User: The surface I want to understand is a helical face of the bacterial small ribosomal subunit protein bS20, covered by a two-helix minibinder. Here are both chains.
Target, bS20: MVPNTQVNKSAEKRVRQDRRKREQNRLVRGYIRDMMRQARSTEDEQSAKEAIPHAYSILDKAAKKGLIPKKTCARYKARIALRANRLKVAE
Starting binder, the first parent sequence: MSRRERREIIEALEEESRAADRIVIDKFEDLQELARGGDPGGPELTPQAMRLAEQALDYWDIAERLERRIERLIRAQ

Here is the predicted structure of the unmutated complex.
Amino acid sequence: MVPNTQVNKSAEKRVRQDRRKREQNRLVRGYIRDMMRQARSTEDEQSAKEAIPHAYSILDKAAKKGLIPKKTCARYKARIALRANRLKVAE
Amino acid sequence: MSRRERREIIEALEEESRAADRIVIDKFEDLQELARGGDPGGPELTPQAMRLAEQALDYWDIAERLERRIERLIRAQ
Repeated sequence: MVPNTQVNKSAEKRVRQDRRKREQNRLVRGYIRDMMRQARSTEDEQSAKEAIPHAYSILDKAAKKGLIPKKTCARYKARIALRANRLKVAE
Repeated sequence: MSRRERREIIEALEEESRAADRIVIDKFEDLQELARGGDPGGPELTPQAMRLAEQALDYWDIAERLERRIERLIRAQ
């Protein structure tokens, strides 16, 4: 009786899919990190205010995918809003 | 529906899902190019950059929905 050797196409496809998802995850987290760094350092009140709805959308979508915890999402939103308020008060 | 027809539908959906994934990556590569060639302090808060990020996340949702359809077709028979 000859041993039977099988190629597992489903496992190979899953490996490639997992690699793509890890790359997407890395790219999104990197962008969010950079977005938050810039939000903390911005000096332009109008830019900060205009960014709020877009930043909230990005953070909400990332949280929905499990890329960031919901508590982190809420904290990041609050930080951006606080920065915009500080710029307004500072004249 | 025949096994051949179902296989052809699954293969088409897989190609669409891969195309959506490619768009996600392309959008974030565009964001990286904006950061390199752009303003001091980076462009991450410009409307252009934020729209690219939003679009990429929407394409990621499309890919995930296609993958769920594929899984349902596989499980159905």
What does that face offer?

Expert: It offers a greasy strip edged with positive charge. On the target, Val28, Tyr31, Met35, Ala51, Ala55 and Ile58 form the strip, while Lys13, Arg20, Lys21, Lys61 and Lys65 supply the charge. The binder's first helix lays Phe28 and Leu31 along the strip, and its second adds Met50, Ala53, Leu57 and Trp60. Binder acids, including Glu14, Asp21, Asp58, Asp61 and Glu64, pair with the target's basic residues. Every structure and every verdict on binding here is computed, not measured. A mutant replaces the parent sequence only if its predicted binding is stronger.

User: Ala53 is in the binder's second helix. What would you expect Ala53Arg to do to the strength of binding, if anything?

Expert: Probably weaken it, by a large margin in the predictions. Ala53 rests against the target's Tyr31 and Ile58. With arginine, the model finds no docked position it trusts. Presumably a long, charged side chain suits this small, greasy spot poorly.

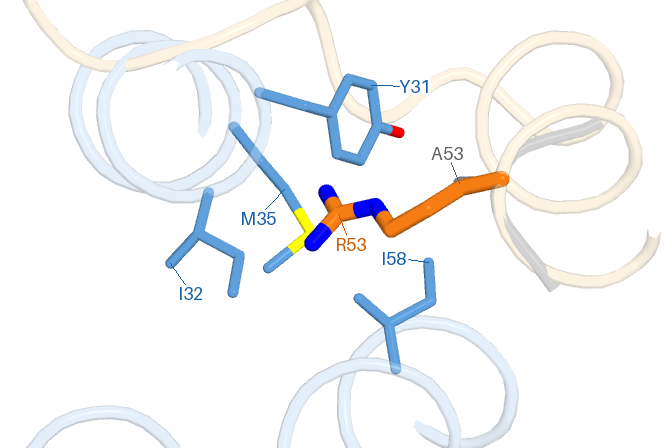
Ala53Arg, with the mutant laid onto the parent's pose, near target residues Tyr31, Ile32, Met35 and Ile58. Only one of the repeated predictions is pictured each time, with dashes for its possible hydrogen bonds; the discussion ignores those that don't recur across predictions.

User: True or false: Glu64Gln, near the end of the second helix, makes the binder a weaker binder of the target.

Expert: True, it is predicted to be weaker. Glu64 forms a salt bridge with the target's Lys65; Gln64 keeps only a marginal contact there. The binder's Glu67 also loses its hydrogen bond to the target's Gln17. Glutamine carries no charge, which likely explains the poorer partnership with lysine.

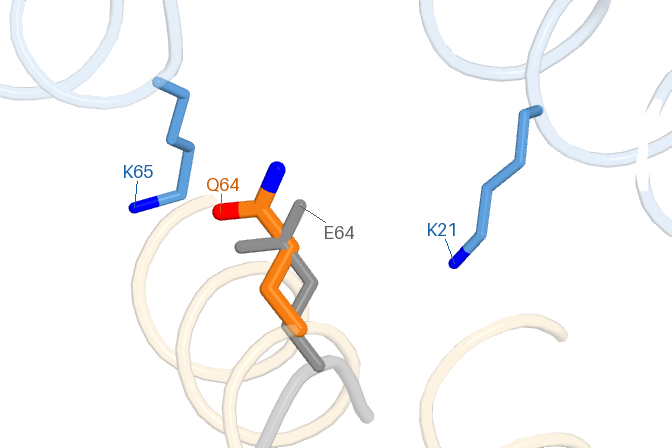
Glu64Gln beside target residues Lys21 and Lys65.

User: Would Arg22Gln, in the first helix, hurt how this binder sticks to the target?

Expert: No, it should help: predicted binding improves, so Gln22 joins the parent sequence. The contacts don't explain why, since neither arginine nor glutamine holds a steady contact with the target. One possibility is that losing a positive charge suits a binder facing so basic a surface.

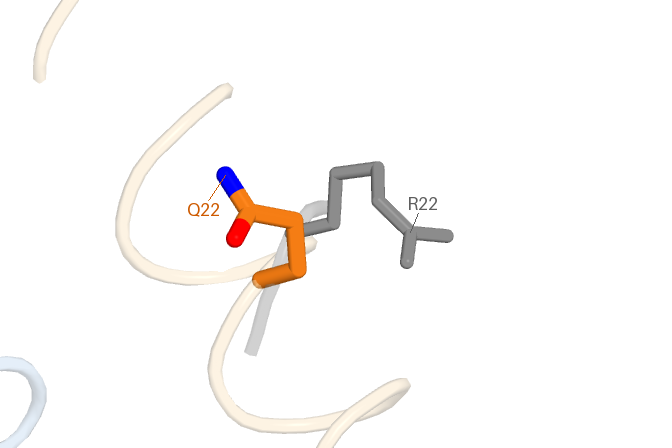
Arg22Gln, with no target residue close enough to be drawn.

User: Next, a mutant with Ile25Gln/Ala53Trp/Trp60Asp/Glu64Asp. What would you expect for binding strength?

Expert: Probably a large loss, by prediction. In the parent, Ile25 touches the target's Arg20, Glu23, Gln24 and Leu27, and Trp60 covers Gln24, Asn25, Val28, Lys65 and Leu67. The mutant has no reliable pose, so no new contacts can be read. Replacing greasy Ile25 and Trp60 with polar residues plausibly contributes, but the four substitutions can't be separated.

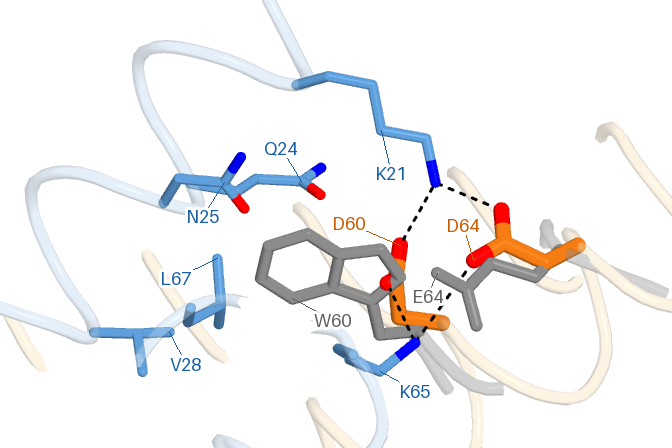
Trp60Asp and Glu64Asp near target residues Lys21, Gln24, Asn25, Val28, Lys65 and Leu67.

User: True or false: Gly41Glu/Pro47Arg/Met50Arg/Trp60Phe makes a weaker binder.

Expert: True, and much weaker as modelled. Gly41, in the loop, and Pro47 only graze the target's Gln38 and Glu50. Met50 matters more on paper: it nestles among Met35, Ala51, His54, Ala55 and Ile58. The mutant's placement is again unreliable. A charged arginine in Met50's greasy setting is a likely problem, though the blame can't be assigned, and Trp60Phe isn't tested alone.

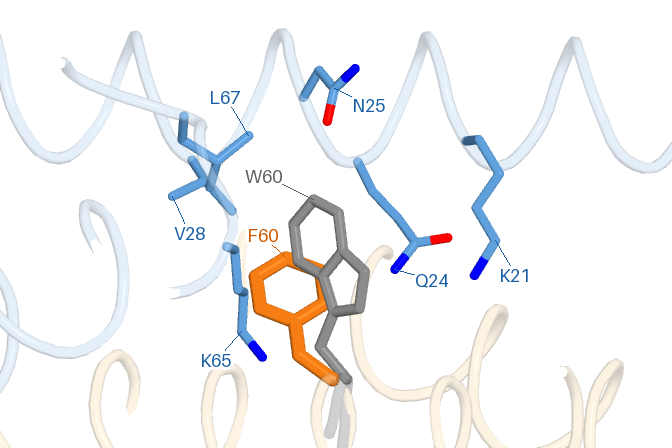
Trp60Phe, with the mutant laid onto the parent's pose, near target residues Lys21, Gln24, Asn25, Val28, Lys65 and Leu67.

User: Would Glu14Tyr/Gln32Ile/Leu45Ser/Ala53Ser hurt binding?

Expert: Yes, it's predicted to hurt badly. Tyr14 still touches the target's Lys13 but gives up Glu14's salt bridge. Ile32 gains contact with Leu27 and Tyr31. Ser45 loses Leu45's hold on Gln38 and Ala39, while Ser53 reaches His54 and Ile58 but not Tyr31. The whole binder also sits differently, so no single substitution can be blamed; small, polar Ser45 may simply offer too little surface.

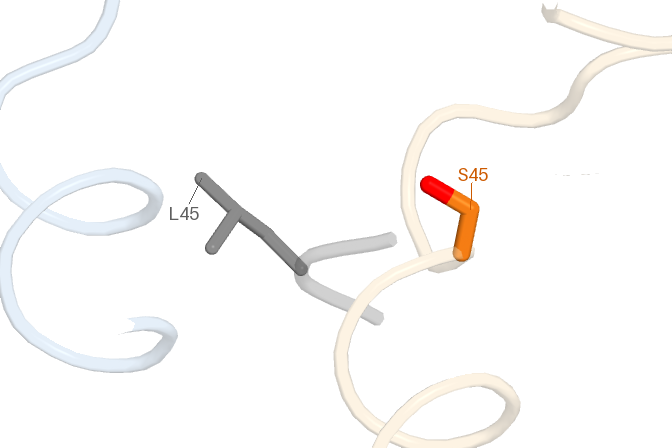
Leu45Ser, with the parent binder laid onto the mutant's pose and no target residue close enough to be drawn.

User: What would you expect Leu57Phe, in the second helix, to do to binding strength?

Expert: Probably weaken it, according to the predictions. Leu57 contacts the target's Val28, Ile58 and Lys61. Phe57 keeps Val28 and Lys61 and adds Ala62 and Lys65, but drops Ile58. Nearby, the binder's Met50 loses Met35 and Glu54 loses its packing against Ser57. The larger ring may disturb its neighbours more than its own new contacts repay.

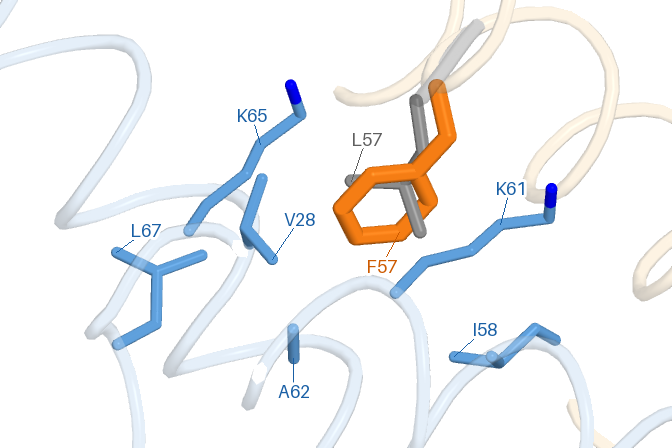
Leu57Phe near target residues Val28, Ile58, Lys61, Ala62, Lys65 and Leu67.

User: True or false: Glu54Met, also in the second helix, makes the binder weaker.

Expert: True, with a large predicted loss. Glu54 hydrogen-bonds to the target's His54 and Ser57. Met54 lies against Ser57, Ile58 and Lys61 instead, and contact with His54 disappears. Methionine's side chain can't replace those charged-residue hydrogen bonds, which is the likely cost.

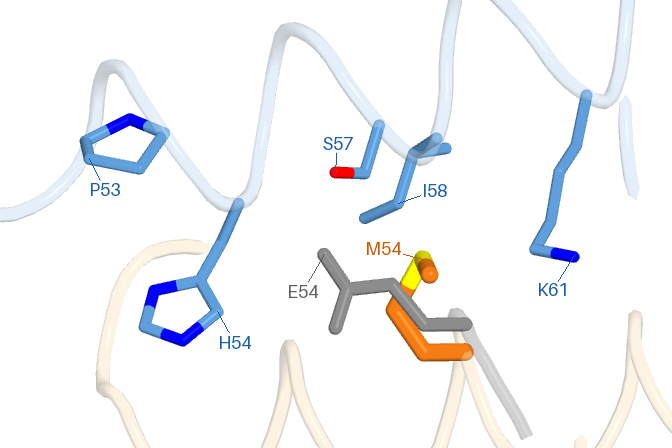
Glu54Met near target residues Pro53, His54, Ser57, Ile58 and Lys61.

User: Would Val24Leu, in the first helix, hurt how the binder sticks?

Expert: Yes, the predictions show a large drop. The contacts don't explain it: valine and leucine both rest on the target's Gln24. Leucine is slightly larger, so a tight fit is possible, but that is only a guess.

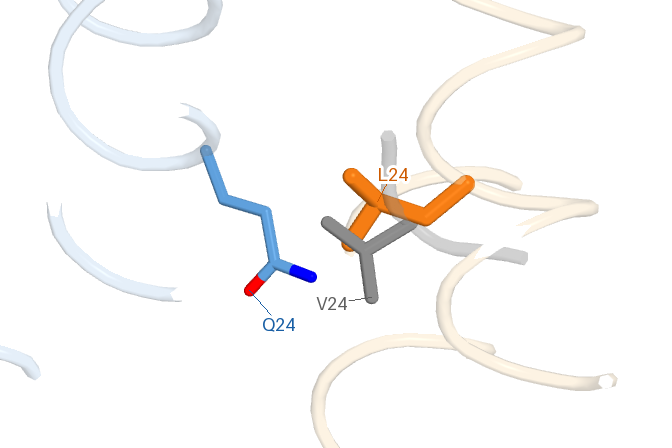
Val24Leu beside target residue Gln24.

User: And Val24Trp at the same position: what would you expect for binding strength?

Expert: Probably another large loss, as computed. Here even the contact with Gln24 can't be relied on, because the model offers no trustworthy pose. Tryptophan is far bulkier than valine, which again fits limited room at this position.

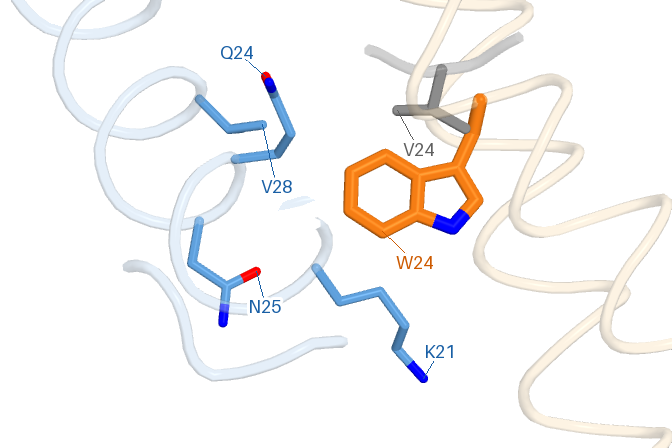
Val24Trp near target residues Lys21, Gln24, Asn25 and Val28.

User: True or false: Leu45Ala/Glu54Asp/Asp58Lys/Asp61Asn makes a weaker binder.

Expert: True, by a wide predicted margin. In the parent, Leu45 covers the target's Gln38 and Ala39, Glu54 bonds to His54 and Ser57, and Asp58 and Asp61 form salt bridges with Lys61 and Lys65. The mutant settles into no dependable pose. Lys58 would set positive charge against Lys61, a plausible source of repulsion, but the group doesn't isolate it.

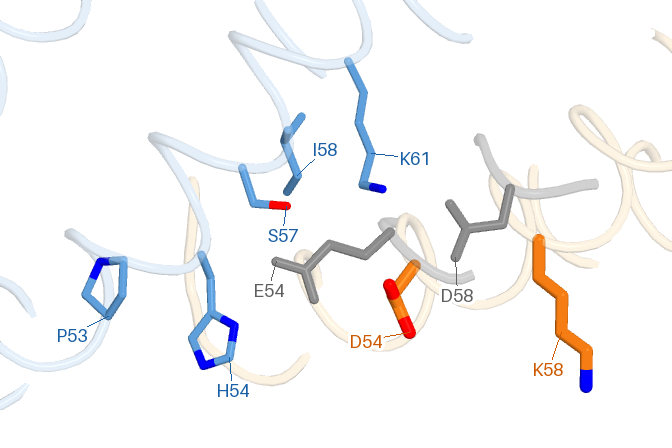
Glu54Asp and Asp58Lys, with the mutant laid onto the parent's pose, near target residues Pro53, His54, Ser57, Ile58 and Lys61.

User: Would Asp21Gln/Leu31Met/Trp60Thr/Glu64Trp hurt binding?

Expert: Yes, severely, in the predictions. Gln21 loses Asp21's salt bridges with the target's Arg20 and Lys21. Met31 still touches Tyr31. Thr60 hydrogen-bonds to Lys65 but abandons Trp60's broad contacts, and Trp64 meets Lys21 in place of the salt bridge with Lys65. Less charge pairing and less greasy cover are the likely costs, with no way to divide them among the substitutions.

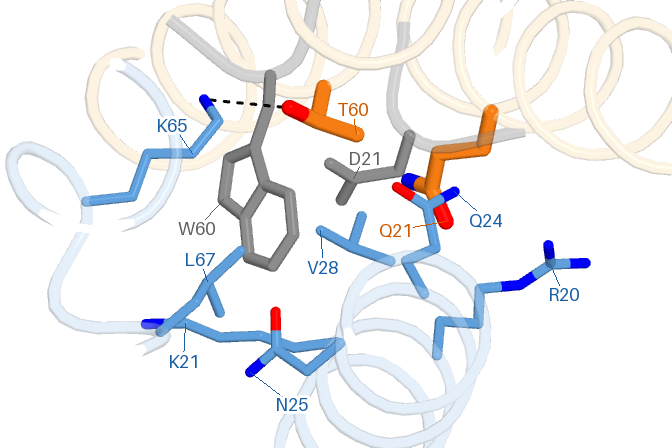
Trp60Thr and Asp21Gln near target residues Arg20, Lys21, Gln24, Asn25, Val28, Lys65 and Leu67.

User: Ala35 lies towards the end of the first helix. What would you expect from Ala35Tyr?

Expert: Probably nothing much: predicted binding is about the same, and the parent sequence stands. Ala35 only grazes the target's Asp34, whereas Tyr35 covers both Tyr31 and Asp34. In exchange, the binder's Glu44 loses its contacts with Tyr31, including a backbone hydrogen bond, though it also escapes an unfavourable closeness to Asp34. These gains and losses may roughly cancel.

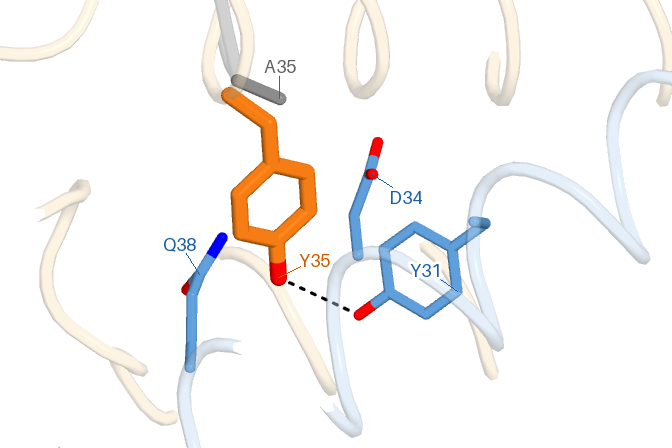
Ala35Tyr near target residues Tyr31, Asp34 and Gln38.

User: True or false: Phe28Gln/Leu45Lys/Glu54Pro/Asp61Asn makes a weaker binder.

Expert: True, much weaker by prediction, with no pose to trust. Phe28 sits in the first helix against the target's Leu27, Val28 and Tyr31, and a polar glutamine suits that greasy patch poorly. Proline also tends to disrupt helices, and position 54 is within one. Either could contribute; the combination doesn't say which.

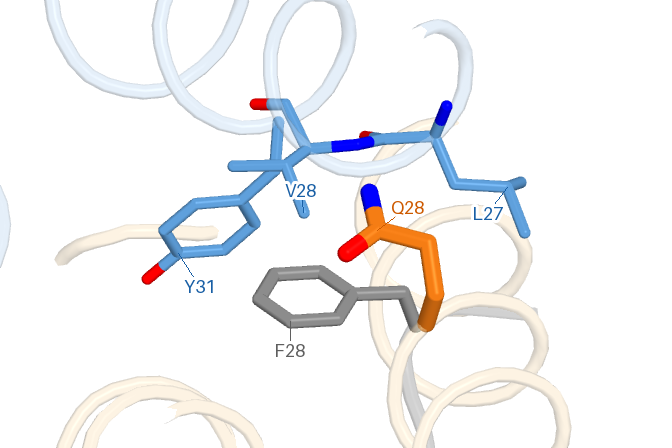
Phe28Gln, with the mutant laid onto the parent's pose, near target residues Leu27, Val28 and Tyr31.

User: Would the milder Glu54Gln hurt?

Expert: Yes, and the predicted loss is large. Gln54 keeps a hydrogen bond to the target's Ser57 but loses the one to His54, along with its packing there. Asp61 gains a salt bridge with Lys61, which doesn't rescue the mutant. Like Glu54Met, this removes both the negative charge and the His54 bond, so one or both probably matter.

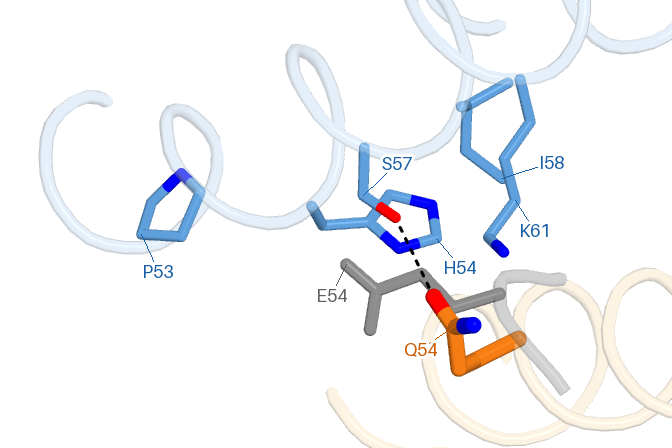
Glu54Gln near target residues Pro53, His54, Ser57, Ile58 and Lys61.

User: What would you expect from Asp21Asn/Pro43Ser/Pro47Leu/Leu57Phe?

Expert: Probably stronger binding: the predictions favor it, and all four substitutions enter the parent sequence. Asn21 gives up salt bridges with the target's Arg20 and Lys21 but still touches Arg20 and Gln24. Ser43 makes only glancing contacts. Leu47 now packs against Glu50 and His54, and Phe57 spans Val28, Lys61, Ala62, Lys65 and Leu67. Added greasy surface may help, yet Phe57 alone was predicted to be worse, so the credit belongs to the group.

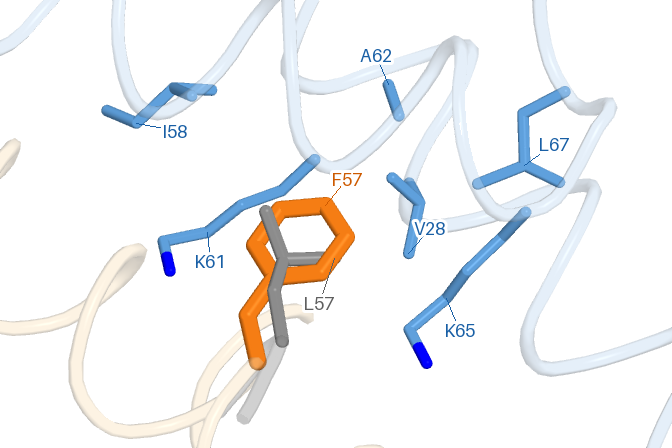
Leu57Phe, within the four-substitution mutant, near target residues Val28, Ile58, Lys61, Ala62, Lys65 and Leu67.

User: True or false: Ala35Tyr, on this new parent sequence, makes the binder weaker.

Expert: False; it is predicted to become stronger, and Tyr35 is carried forward. It now reaches the target's Tyr31, Asp34 and Gln38, with a hydrogen bond to Gln38. In the binder's loop, Asp39 gains a salt bridge with Arg37, and the backbone of Pro40 hydrogen-bonds to Gln38. Tyrosine offers both an aromatic ring and a polar group, which probably suits this mixed patch. The earlier neutral result shows that the benefit depends on the surrounding sequence.

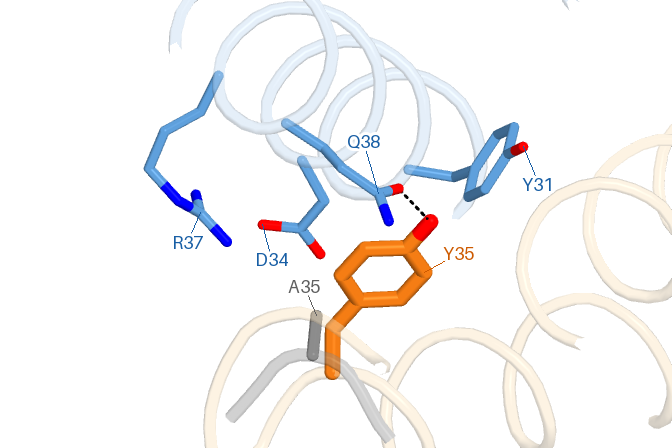
Ala35Tyr near target residues Tyr31, Asp34, Arg37 and Gln38.

User: So which sequence is the overall best?

Expert: This last one, predicted to bind far more strongly than the starting design. It carries Asp21Asn, Arg22Gln, Ala35Tyr, Pro43Ser, Pro47Leu and Leu57Phe.
Final binder: MSRRERREIIEALEEESRAANQIVIDKFEDLQELYRGGDPGGSELTLQAMRLAEQAFDYWDIAERLERRIERLIRAQ

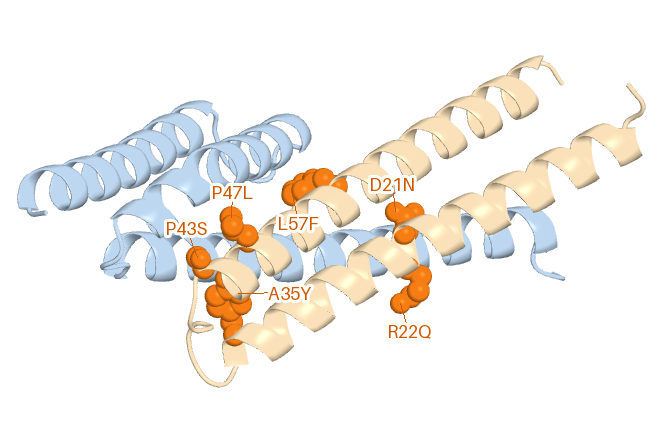
The whole final complex, with the target in pale blue, the binder in pale orange and the side chains that differ from the start as orange spheres.

User: What does this target want from a binder?

Expert: The predictions favor a greasy core with acids around it. Phe28, Leu31, Met50 and Trp60 cover the target's strip from Val28 to Ile58 and on to Leu67. Every mutant that changes one of them fares far worse, though always alongside other substitutions. Keep position 53 small: arginine alone is costly there. Keep Val24 too, since both larger residues tried fail.

Glu54 is the clearest polar requirement, because methionine and glutamine each bring a large predicted loss alone. Glu64 should stay acidic to face Lys65, and Asp61 is best kept for the same lysine, though it was changed only in groups. Acids aren't needed everywhere: Asn21 is tolerated within a favorable group.

At position 35, tyrosine is neutral or helpful depending on its surroundings, and Phe57 is favored only in company. Avoid polar or charged residues against the greasy strip, and avoid positive charge facing the target's lysines.